The target is the bacterial transcriptional regulator MraZ.

Target sequence: MFRGINVINLDAKGRLGIPTRYRMPLQKEANGHLVVTIDTEEHCLLLYPLPAWKEIEQKIESLPSFNRVTRRIQRLLIGHATELELDGSGRILLPSLLRVYAELDKRVMLIGQGKKFEIWDETKWDGGRDTWLAEGLGEDSGLPEQLLDLSL

Starting design, a 72-residue minibinder: SPLPTTLTPREFEERYRAVRDAPTPAERERLYARLLAVLSRVDEAAGGRPMGPSLMTIMWDLIELNELVKNQ

In silico complex, binder last:
Amino acid sequence: MFRGINVINLDAKGRLGIPTRYRMPLQKEANGHLVVTIDTEEHCLLLYPLPAWKEIEQKIESLPSFNRVTRRIQRLLIGHATELELDGSGRILLPSLLRVYAELDKRVMLIGQGKKFEIWDETKWDGGRDTWLAEGLGEDSGLPEQLLDLSL
Amino acid sequence: SPLPTTLTPREFEERYRAVRDAPTPAERERLYARLLAVLSRVDEAAGGRPMGPSLMTIMWDLIELNELVKNQ
Repeated sequence: MFRGINVINLDAKGRLGIPTRYRMPLQKEANGHLVVTIDTEEHCLLLYPLPAWKEIEQKIESLPSFNRVTRRIQRLLIGHATELELDGSGRILLPSLLRVYAELDKRVMLIGQGKKFEIWDETKWDGGRDTWLAEGLGEDSGLPEQLLDLSL
Repeated sequence: SPLPTTLTPREFEERYRAVRDAPTPAERERLYARLLAVLSRVDEAAGGRPMGPSLMTIMWDLIELNELVKNQ
């Protein structure tokens, strides 16, 4: 569905230009509506088309609500979720609190990962990639399944 | 049988598979309830520190198991 790594400048107001190749699918599938939230493991953001997010949100809300872990998941992911819309120039405005969480500076990585995108600070992405490569060469902790860190 | 206070990613995966592959609906429900109890106990014992398995892994696996339990 969505694929590719893109380096994009974040403007002074926190707007991010979505690459042109993604705009048609986002207009057709989502009317240009998106949702951004946090990743709880990495200091990065998750960006979904609104319909895909609503399916995930419904499933998260269906988890047993009295469980401590499921409530923490709900609080973190749904609580930080913000609806965004592509503007006339194909840009989205990232909320300032989420930009602080992901430690975004002037250059960000927009990474297509199937049903969603990830948004990383460029420098942190480069450092994270080096760590993942080093771990793949080192200790195997169930590595084939752990390489499915493309989950969510 | 007391609930564990720690949980490695491998131990979580073993419990996930046990629920997924349970031989009967009743056993699946029992194992799912126990997995939820284990997660709560381990989370409580961690006191805000990370558990072994990531929250994202836990979330996606619980979504799958929850749907399986609800649809059996």

Every structure and every outcome described here is computed, a model's estimate of how well the two proteins hold together, and none of it has been measured.

### Trial 1: p.Asp43Lys

The first reference was the starting design itself. The change replaced Asp43, in the binder's second helix, with lysine. Asp43 formed salt bridges with the target's Arg68 and Arg72 and also lay against the target's Val69.

p.Asp43Lys was predicted to weaken binding by a large margin, and the reference stayed as it was. The model could not place Lys43 reliably, so its new contacts are unknown. The likely reason is charge: a positive side chain had taken the place of a negative one in front of two target arginines.

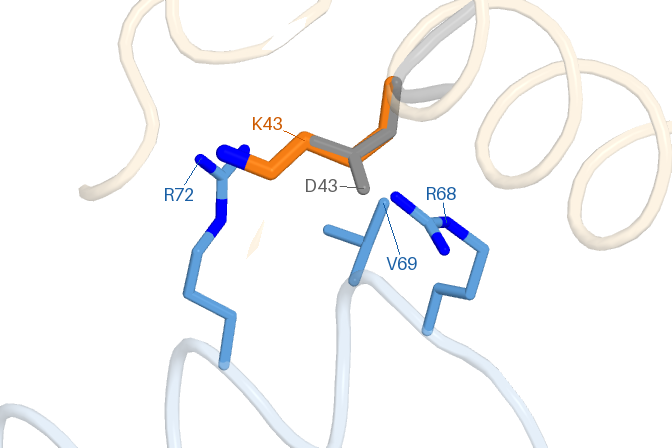
Close-up of p.Asp43Lys, with the old side chain in gray, the new one in orange and the target's Arg68, Val69 and Arg72 in blue. Throughout, dashed lines are the polar contacts of just the one model drawn; the text goes by what most predictions agree on, which may be fewer bonds.

### Trial 2: p.Trp60Arg

Trp60 sits in the binder's third helix. In the reference it rested against the target's Ile56, Ser151 and Leu152.

The binder was altered by p.Trp60Arg, and its predicted grip on the target was thereby loosened. The reference did not change. Arg60 made no lasting contact with the target. A charged side chain is probably a poor substitute for a large aromatic one beside Ile56 and Leu152, which are both hydrophobic.

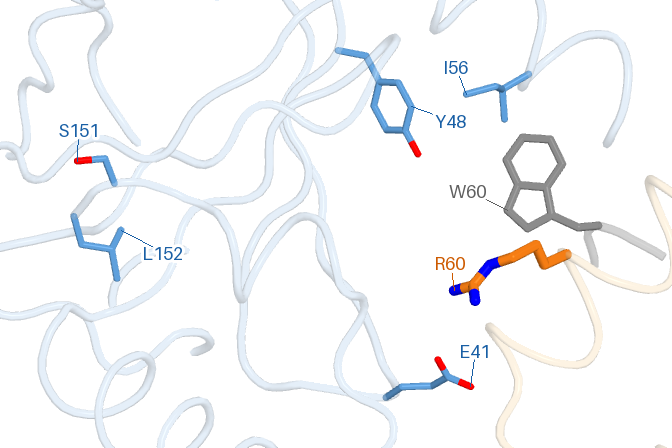
Close-up of p.Trp60Arg, with the target's Glu41, Tyr48, Ile56, Ser151 and Leu152.

### Trial 3: p.Asn66Arg

Asn66 lies further along the third helix. Its side chain hydrogen-bonded to both the backbone and the side chain of the target's Ser62, and it also packed against the target's Leu63.

With p.Asn66Arg, binding was predicted to deteriorate sharply versus the reference, which was kept. Arg66 held on to the hydrogen bond with the Ser62 backbone but lost the other two contacts. Elsewhere, the binder's Ser40 lost its hydrogen bond to the target's Asn67, and the binder's Met56 no longer touched the target's Leu77. Arginine is much larger than asparagine, and it may simply have been too big for this spot.

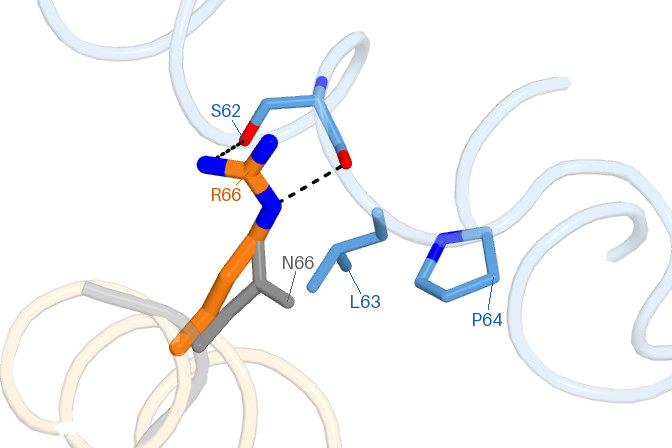
Close-up of p.Asn66Arg, with the target's Ser62, Leu63 and Pro64.

### Trial 4: p.Met56Ile

Met56, near the start of the third helix, packed against the target's Leu77 and Leu152.

If the binder underwent p.Met56Ile, its complex with the target was expected to form less readily. The change was not carried forward. Ile56 left the two leucines and lay against the target's Glu41 instead. Nearby, the binder's Leu55 gained a backbone hydrogen bond to Glu41, while the binder's Ser54 lost its own bond to that residue. A likely reason is that a purely hydrophobic side chain gains little from an acidic neighbor.

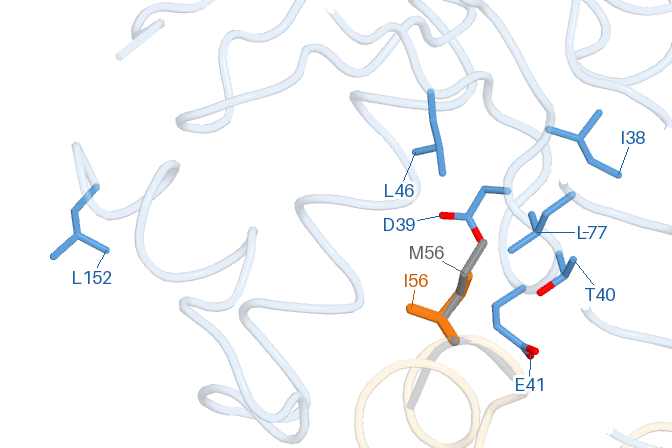
Close-up of p.Met56Ile, with the target's Ile38, Asp39, Thr40, Glu41, Leu46, Leu77 and Leu152.

### Trial 5: p.Ser40Leu

Ser40 is in the second helix, where its side chain hydrogen-bonded to the target's Asn67.

p.Ser40Leu was predicted to weaken binding greatly, so the reference stood. Leu40 packed against the target's Arg68, and the bond to Asn67 was gone. Leucine's side chain cannot form hydrogen bonds, which probably counted against it beside these polar target residues.

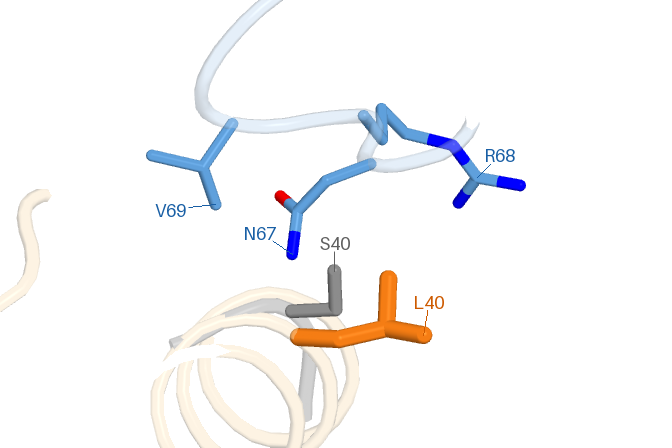
Close-up of p.Ser40Leu, with the target's Asn67, Arg68 and Val69.

### Trial 6: p.Arg17Leu, p.Leu39Tyr and p.Asn66Arg

Three changes were made together. Arg17, in the first helix, formed a salt bridge with the target's Glu145. Leu39, in the second helix, made only slight contact with the target's Val69. Asn66 had the Ser62 and Leu63 contacts described in trial 3.

The binder was altered by all three, and its grip on the target was, by prediction, loosened. None was kept. Leu17 made no lasting contact, Tyr39 touched Val69 as lightly as leucine had, and Arg66 again kept only the bond to the Ser62 backbone. The binder's Leu36 gained packing against Asn67, and Ser40 gained a hydrogen bond to the backbone of Val69, but Met51 lost its contact with Val69. The lost salt bridge at position 17 and the lost contacts at position 66 may both have contributed, and this trial cannot separate them.

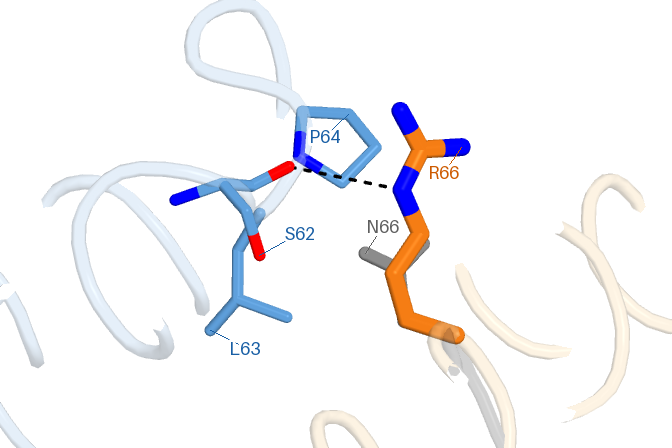
Close-up of p.Asn66Arg from this set, with the target's Ser62, Leu63 and Pro64.

### Trial 7: p.Ile58Met

Ile58, in the third helix, only grazed the target's Val69 and Ile73.

With p.Ile58Met, binding was predicted to deteriorate versus the reference, which remained in place. Met58 still brushed Val69 but no longer reached Ile73, and the neighboring Met59 lost its packing against the target's Ile60. These small losses point the same way as the outcome, but they do not fully explain it.

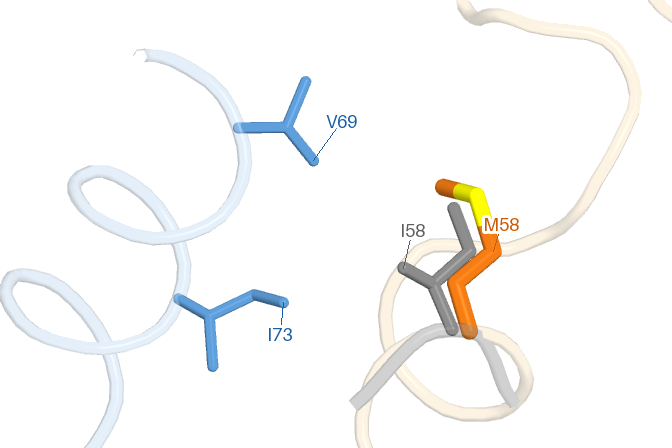
Close-up of p.Ile58Met, with the target's Val69 and Ile73.

### Trial 8: p.Met56Tyr

This trial returned to Met56, which in the reference still packed against the target's Leu77 and Leu152.

If the binder underwent p.Met56Tyr, its complex was predicted to form less readily, and the change was dropped. Tyr56 turned to the target's Asp39 and Glu41, and its backbone hydrogen-bonded to the target's Thr40. Met59 again lost its contact with Ile60. As with isoleucine, the new side chain had probably traded hydrophobic neighbors for acidic ones that suited it less well.

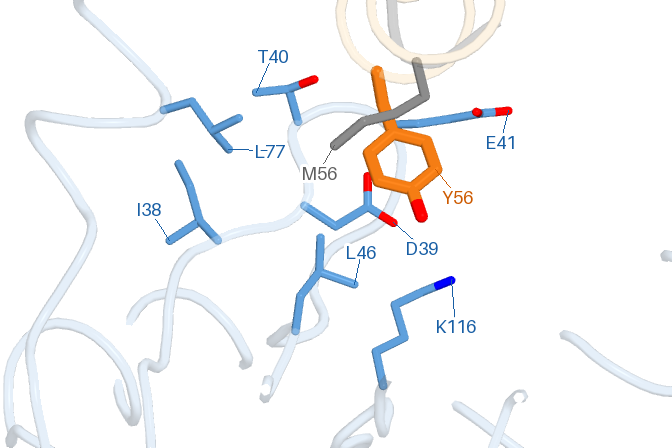
Close-up of p.Met56Tyr, with the target's Ile38, Asp39, Thr40, Glu41, Leu46, Leu77 and Lys116.

### Trial 9: p.Glu44Arg

Glu44, in the second helix, had only a slight contact with the target's Arg68.

p.Glu44Arg was predicted to have almost no effect on binding, and the reference was left unchanged. Arg44 packed against Arg68 despite their like charges. The binder's Leu55 gained a backbone hydrogen bond to the target's Glu41, while Ser40 lost its bond to Asn67 and Ser54 lost its bond to Glu41. These gains and losses may roughly have cancelled out.

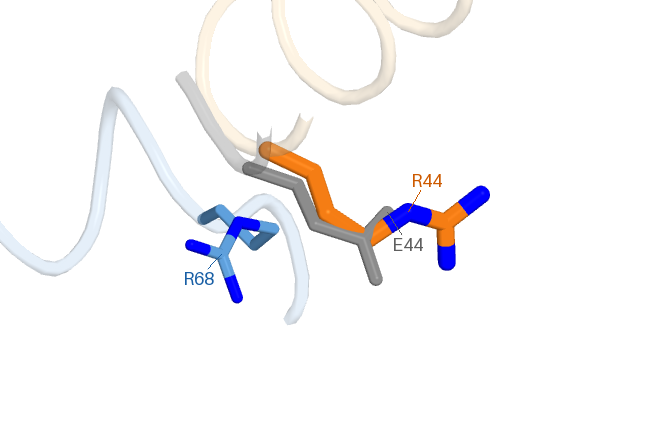
Close-up of p.Glu44Arg, with the target's Arg68.

### Trial 10: p.Ser40Asp

Position 40 came up again. Ser40 still hydrogen-bonded to the target's Asn67 in the reference.

The binder was altered by p.Ser40Asp, and its predicted grip on the target was thereby tightened. This design became the new reference, so Asp40 was carried forward. The Asp40 side chain hydrogen-bonded to the backbone of the target's Arg68 and also packed against that residue. A negative charge next to a positive arginine is the likely benefit.

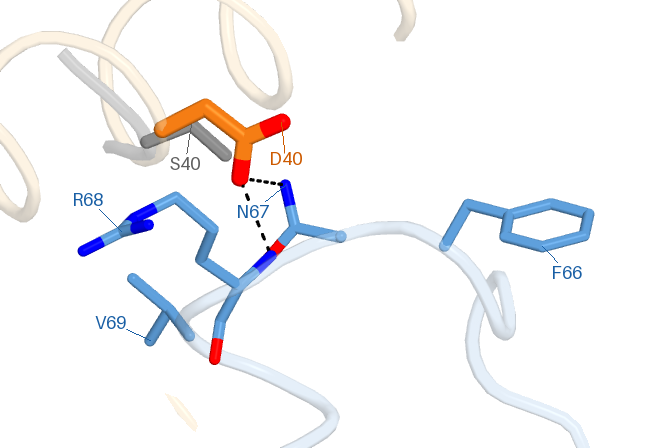
Close-up of p.Ser40Asp, with the target's Phe66, Asn67, Arg68 and Val69.

### Trial 11: p.Leu36Thr, p.Asp43Glu and p.Leu62Gln

Leu36, in the second helix, packed against the target's Pro64, and its backbone hydrogen-bonded to Asn67. Asp43 held Arg68 and Arg72 through salt bridges and touched Val69. Leu62, in the third helix, lightly touched the target's Leu63 and Thr70.

With these three changes, binding was predicted to deteriorate versus the reference, and all were discarded. Thr36 kept both of leucine's contacts and added Asn67 to its packing. Glu43 kept its salt bridge with Arg72 but only packed against Arg68 and Val69. Gln62 made several slight contacts. Asp40 and Glu44 each gained a salt bridge with Arg68, and the binder's Glu67 packed against the target's Lys59. With so much gained, the contacts do not explain the poorer outcome.

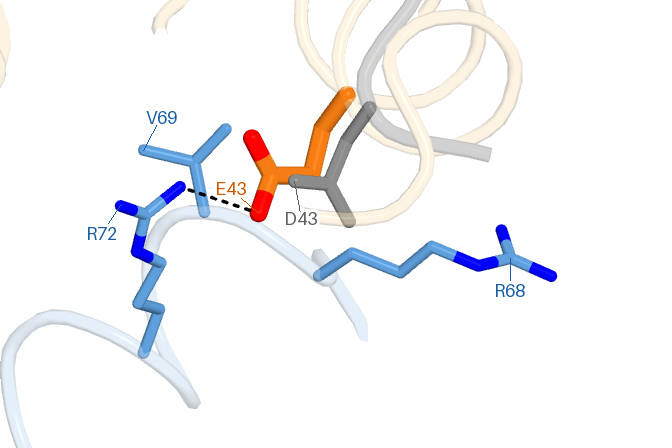
Close-up of p.Asp43Glu from this set, with the target's Arg68, Val69 and Arg72.

### Trial 12: p.Asp40Glu, p.Ser54Asp and p.Leu55Pro

Asp40 had the Arg68 contacts it gained in trial 10. Ser54, in the loop before the third helix, lay against the target's Glu41. Leu55, at the start of that helix, packed against the target's Thr40 and Arg72.

If the binder underwent these changes, its complex was expected to form less readily, and the reference was retained. Glu40 only grazed Phe66 and Asn67. Asp54 hydrogen-bonded to Thr40 but sat close to Glu41, and Pro55 moved to the target's Leu76. New contacts appeared from the binder's Thr57 to Glu41, Glu67 to Lys59 and Lys70 to Ser62. Repulsion between Asp54 and Glu41 may have been one cause among several.

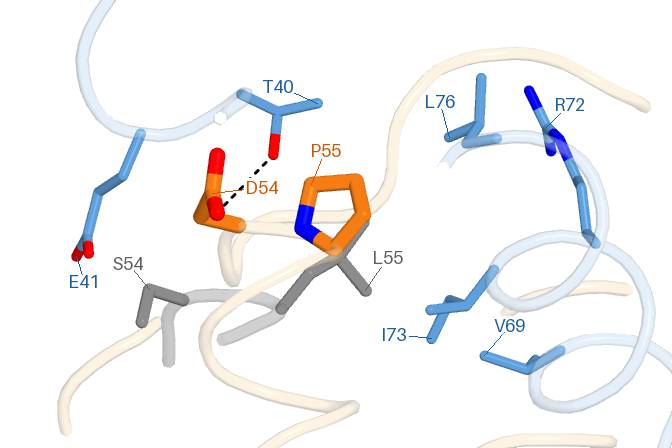
Close-up of p.Leu55Pro and p.Ser54Asp, with the target's Thr40, Glu41, Val69, Arg72, Ile73 and Leu76.

### Trial 13: p.Trp60Glu

In this reference Trp60 packed against the target's Ile56 alone.

p.Trp60Glu was predicted to weaken binding, and tryptophan stayed. Glu60 found no stable partner on the target. In this pose, a charged side chain probably could not replace the hydrophobic contact with Ile56.

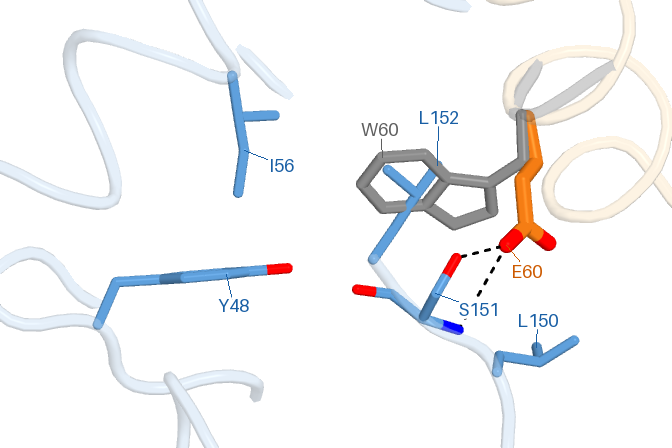
Close-up of p.Trp60Glu, with the target's Tyr48, Ile56, Leu150, Ser151 and Leu152.

### Trial 14: p.Leu39Ile, p.Asp40Glu and p.Glu44Trp

All three positions are in the second helix. Leu39 packed against the target's Val69, while Asp40 and Glu44 both engaged Arg68.

The binder was altered by this set, and its predicted grip on the target was greatly loosened. Nothing was carried forward. Ile39 still packed against Val69. Glu40 kept aspartate's contacts with Arg68 and added a salt bridge and a backbone hydrogen bond to it. Trp44 moved to Val69. The unchanged Asp43, however, lost its salt bridges with Arg68 and Arg72 and its contact with Val69. Those lost charge pairs are the likeliest reason, though the change that caused them cannot be identified.

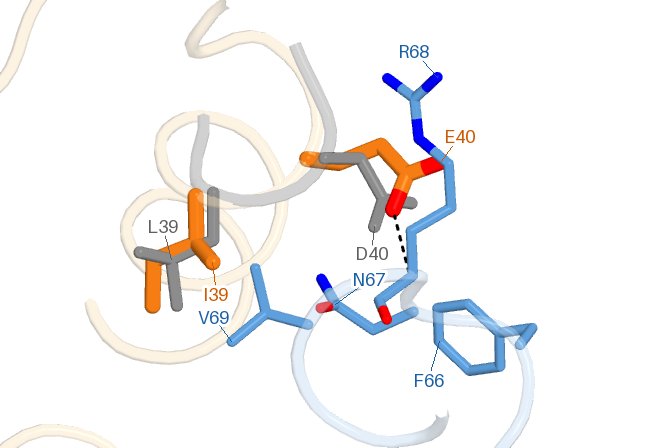
Close-up of p.Asp40Glu and p.Leu39Ile, with the target's Phe66, Asn67, Arg68 and Val69.

### Trial 15: p.Leu36Asp, p.Leu39Ile and p.Asp40His

Leu36 packed against the target's Pro64 and made a backbone hydrogen bond to Asn67. Leu39 lay against Val69, and Asp40 held Arg68.

With these changes, binding was predicted to deteriorate greatly versus the reference, which stayed. Asp36 packed against Phe66, and its side chain hydrogen-bonded to Asn67. Ile39 kept its place on Val69, His40 barely met Phe66 and Arg68, and Glu67 gained contact with Lys59. Losing aspartate's negative charge beside Arg68 may have hurt, but Leu36 was replaced at the same time.

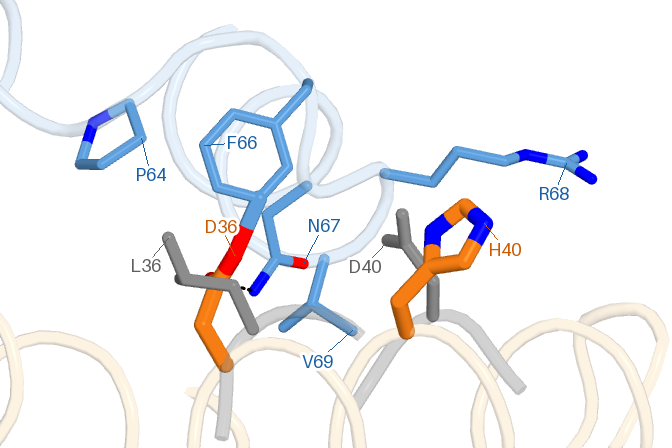
Close-up of p.Asp40His and p.Leu36Asp, with the target's Pro64, Phe66, Asn67, Arg68 and Val69.

### Trial 16: p.Met51Trp

Met51, in the loop between the second and third helices, packed against the target's Val69.

If the binder underwent p.Met51Trp, its complex was predicted to form more readily. Trp51 was carried forward alongside Asp40 in the new reference. It packed against Val69 as methionine had. Asp43 gained packing against Arg68, and Glu67 gained both packing and a salt bridge with Lys59. The larger aromatic side chain probably covers more of the hydrophobic surface at Val69.

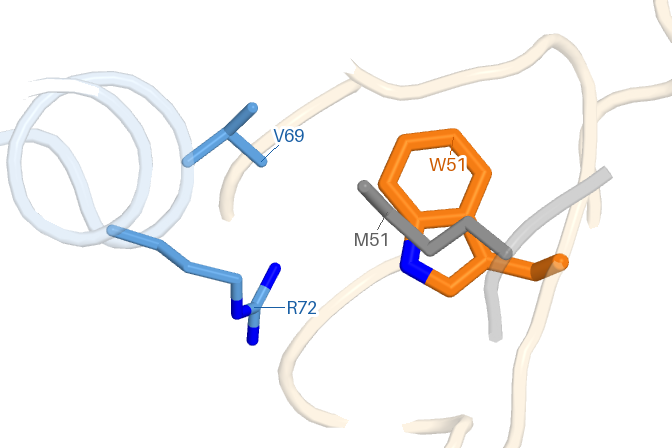
Close-up of p.Met51Trp, with the target's Val69 and Arg72.

### Trial 17: p.Ser54Arg, p.Met56Ser and p.Trp60Glu

Ser54 lay against the target's Glu41. Met56 now packed against Thr40 and Glu41, with a backbone hydrogen bond to Glu41. Trp60 touched Ile56.

Together, the three changes were predicted to improve binding, and all were kept. The binder shifted on the target. Arg54 formed salt bridges with Asp39 and Glu118 and packed against Glu42. Ser56 hydrogen-bonded to Asp39 through both backbone and side chain, and Glu60 formed a salt bridge with Lys116. The binder's Arg10 gained a salt bridge with Glu139, and Leu39 regained packing on Val69. Leu55 moved its backbone bond from Glu41 to Asp39, while Ile63 lost contact with the target's Leu63. Better charge matching is the likely reason, but no single change can be credited.

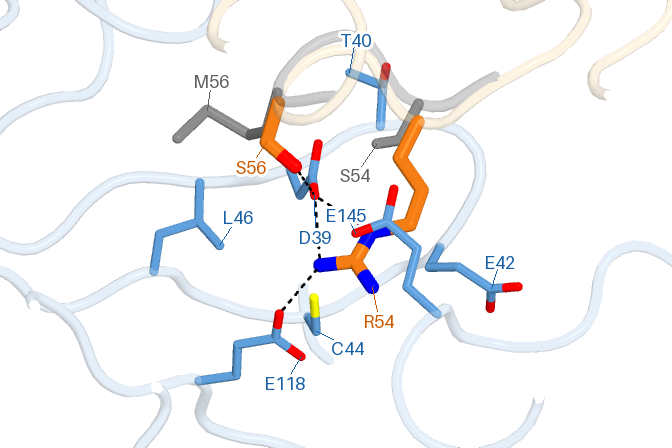
Close-up of p.Ser54Arg and p.Met56Ser, with the old binder laid onto the new pose and the target's Asp39, Thr40, Glu42, Cys44, Leu46, Glu118 and Glu145.

### The final design

The last reference was the best design overall, predicted to bind far better than the start. It carries p.Ser40Asp, p.Met51Trp, p.Ser54Arg, p.Met56Ser and p.Trp60Glu.

Final design: SPLPTTLTPREFEERYRAVRDAPTPAERERLYARLLAVLDRVDEAAGGRPWGPRLSTIMEDLIELNELVKNQ

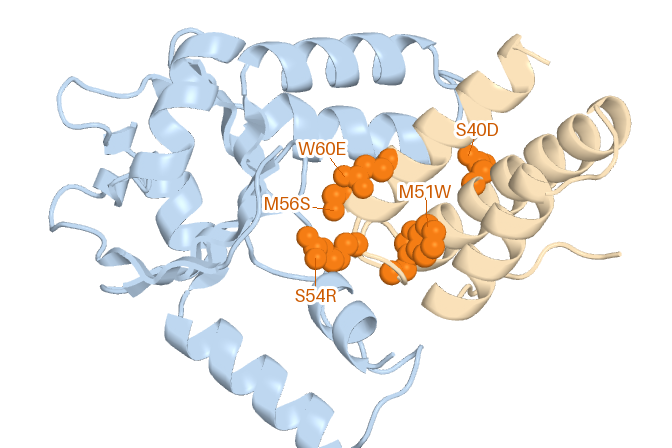
The whole final complex, with the target in pale blue, the binder in pale orange and the side chains that differ from the start as orange spheres.

### What this target wants from a binder

The predictions favor a second helix that presents acid to the target's Arg68 and Arg72. Position 43 should stay negative: lysine was strongly disfavored, and glutamate appeared only in a losing set. Aspartate is the best choice seen at position 40. Leucine did badly there, and glutamate and histidine were tried only in losing combinations. Position 44 looks more tolerant, since arginine there changed little. Leu36 and Leu39 are best left alone, as their replacements were tested only within losing sets.

Hydrophobic side chains are favored around Val69, with tryptophan preferred to methionine at position 51. In the third helix, Asn66 suits Ser62 and Leu63, and arginine there should be avoided. Ile58 was preferred to methionine. Met59, never varied, fills a hydrophobic patch formed by Ile56, Ile60, Ile73 and Leu77, and Glu67 pairs with Lys59, so both are worth keeping.

Near the target's acidic Asp39, Glu42 and Glu118, the predictions favor a positive side chain at position 54 and a small polar one at position 56, although these arrived together. Isoleucine and tyrosine at position 56 were disfavored. Position 60 depends on the pose: tryptophan beat arginine and glutamate in the earlier poses, and glutamate belonged to a winning set only once the binder had shifted and it could reach Lys116. It is therefore safest to treat positions 54, 56 and 60 as a unit until each has been tested separately in the final pose.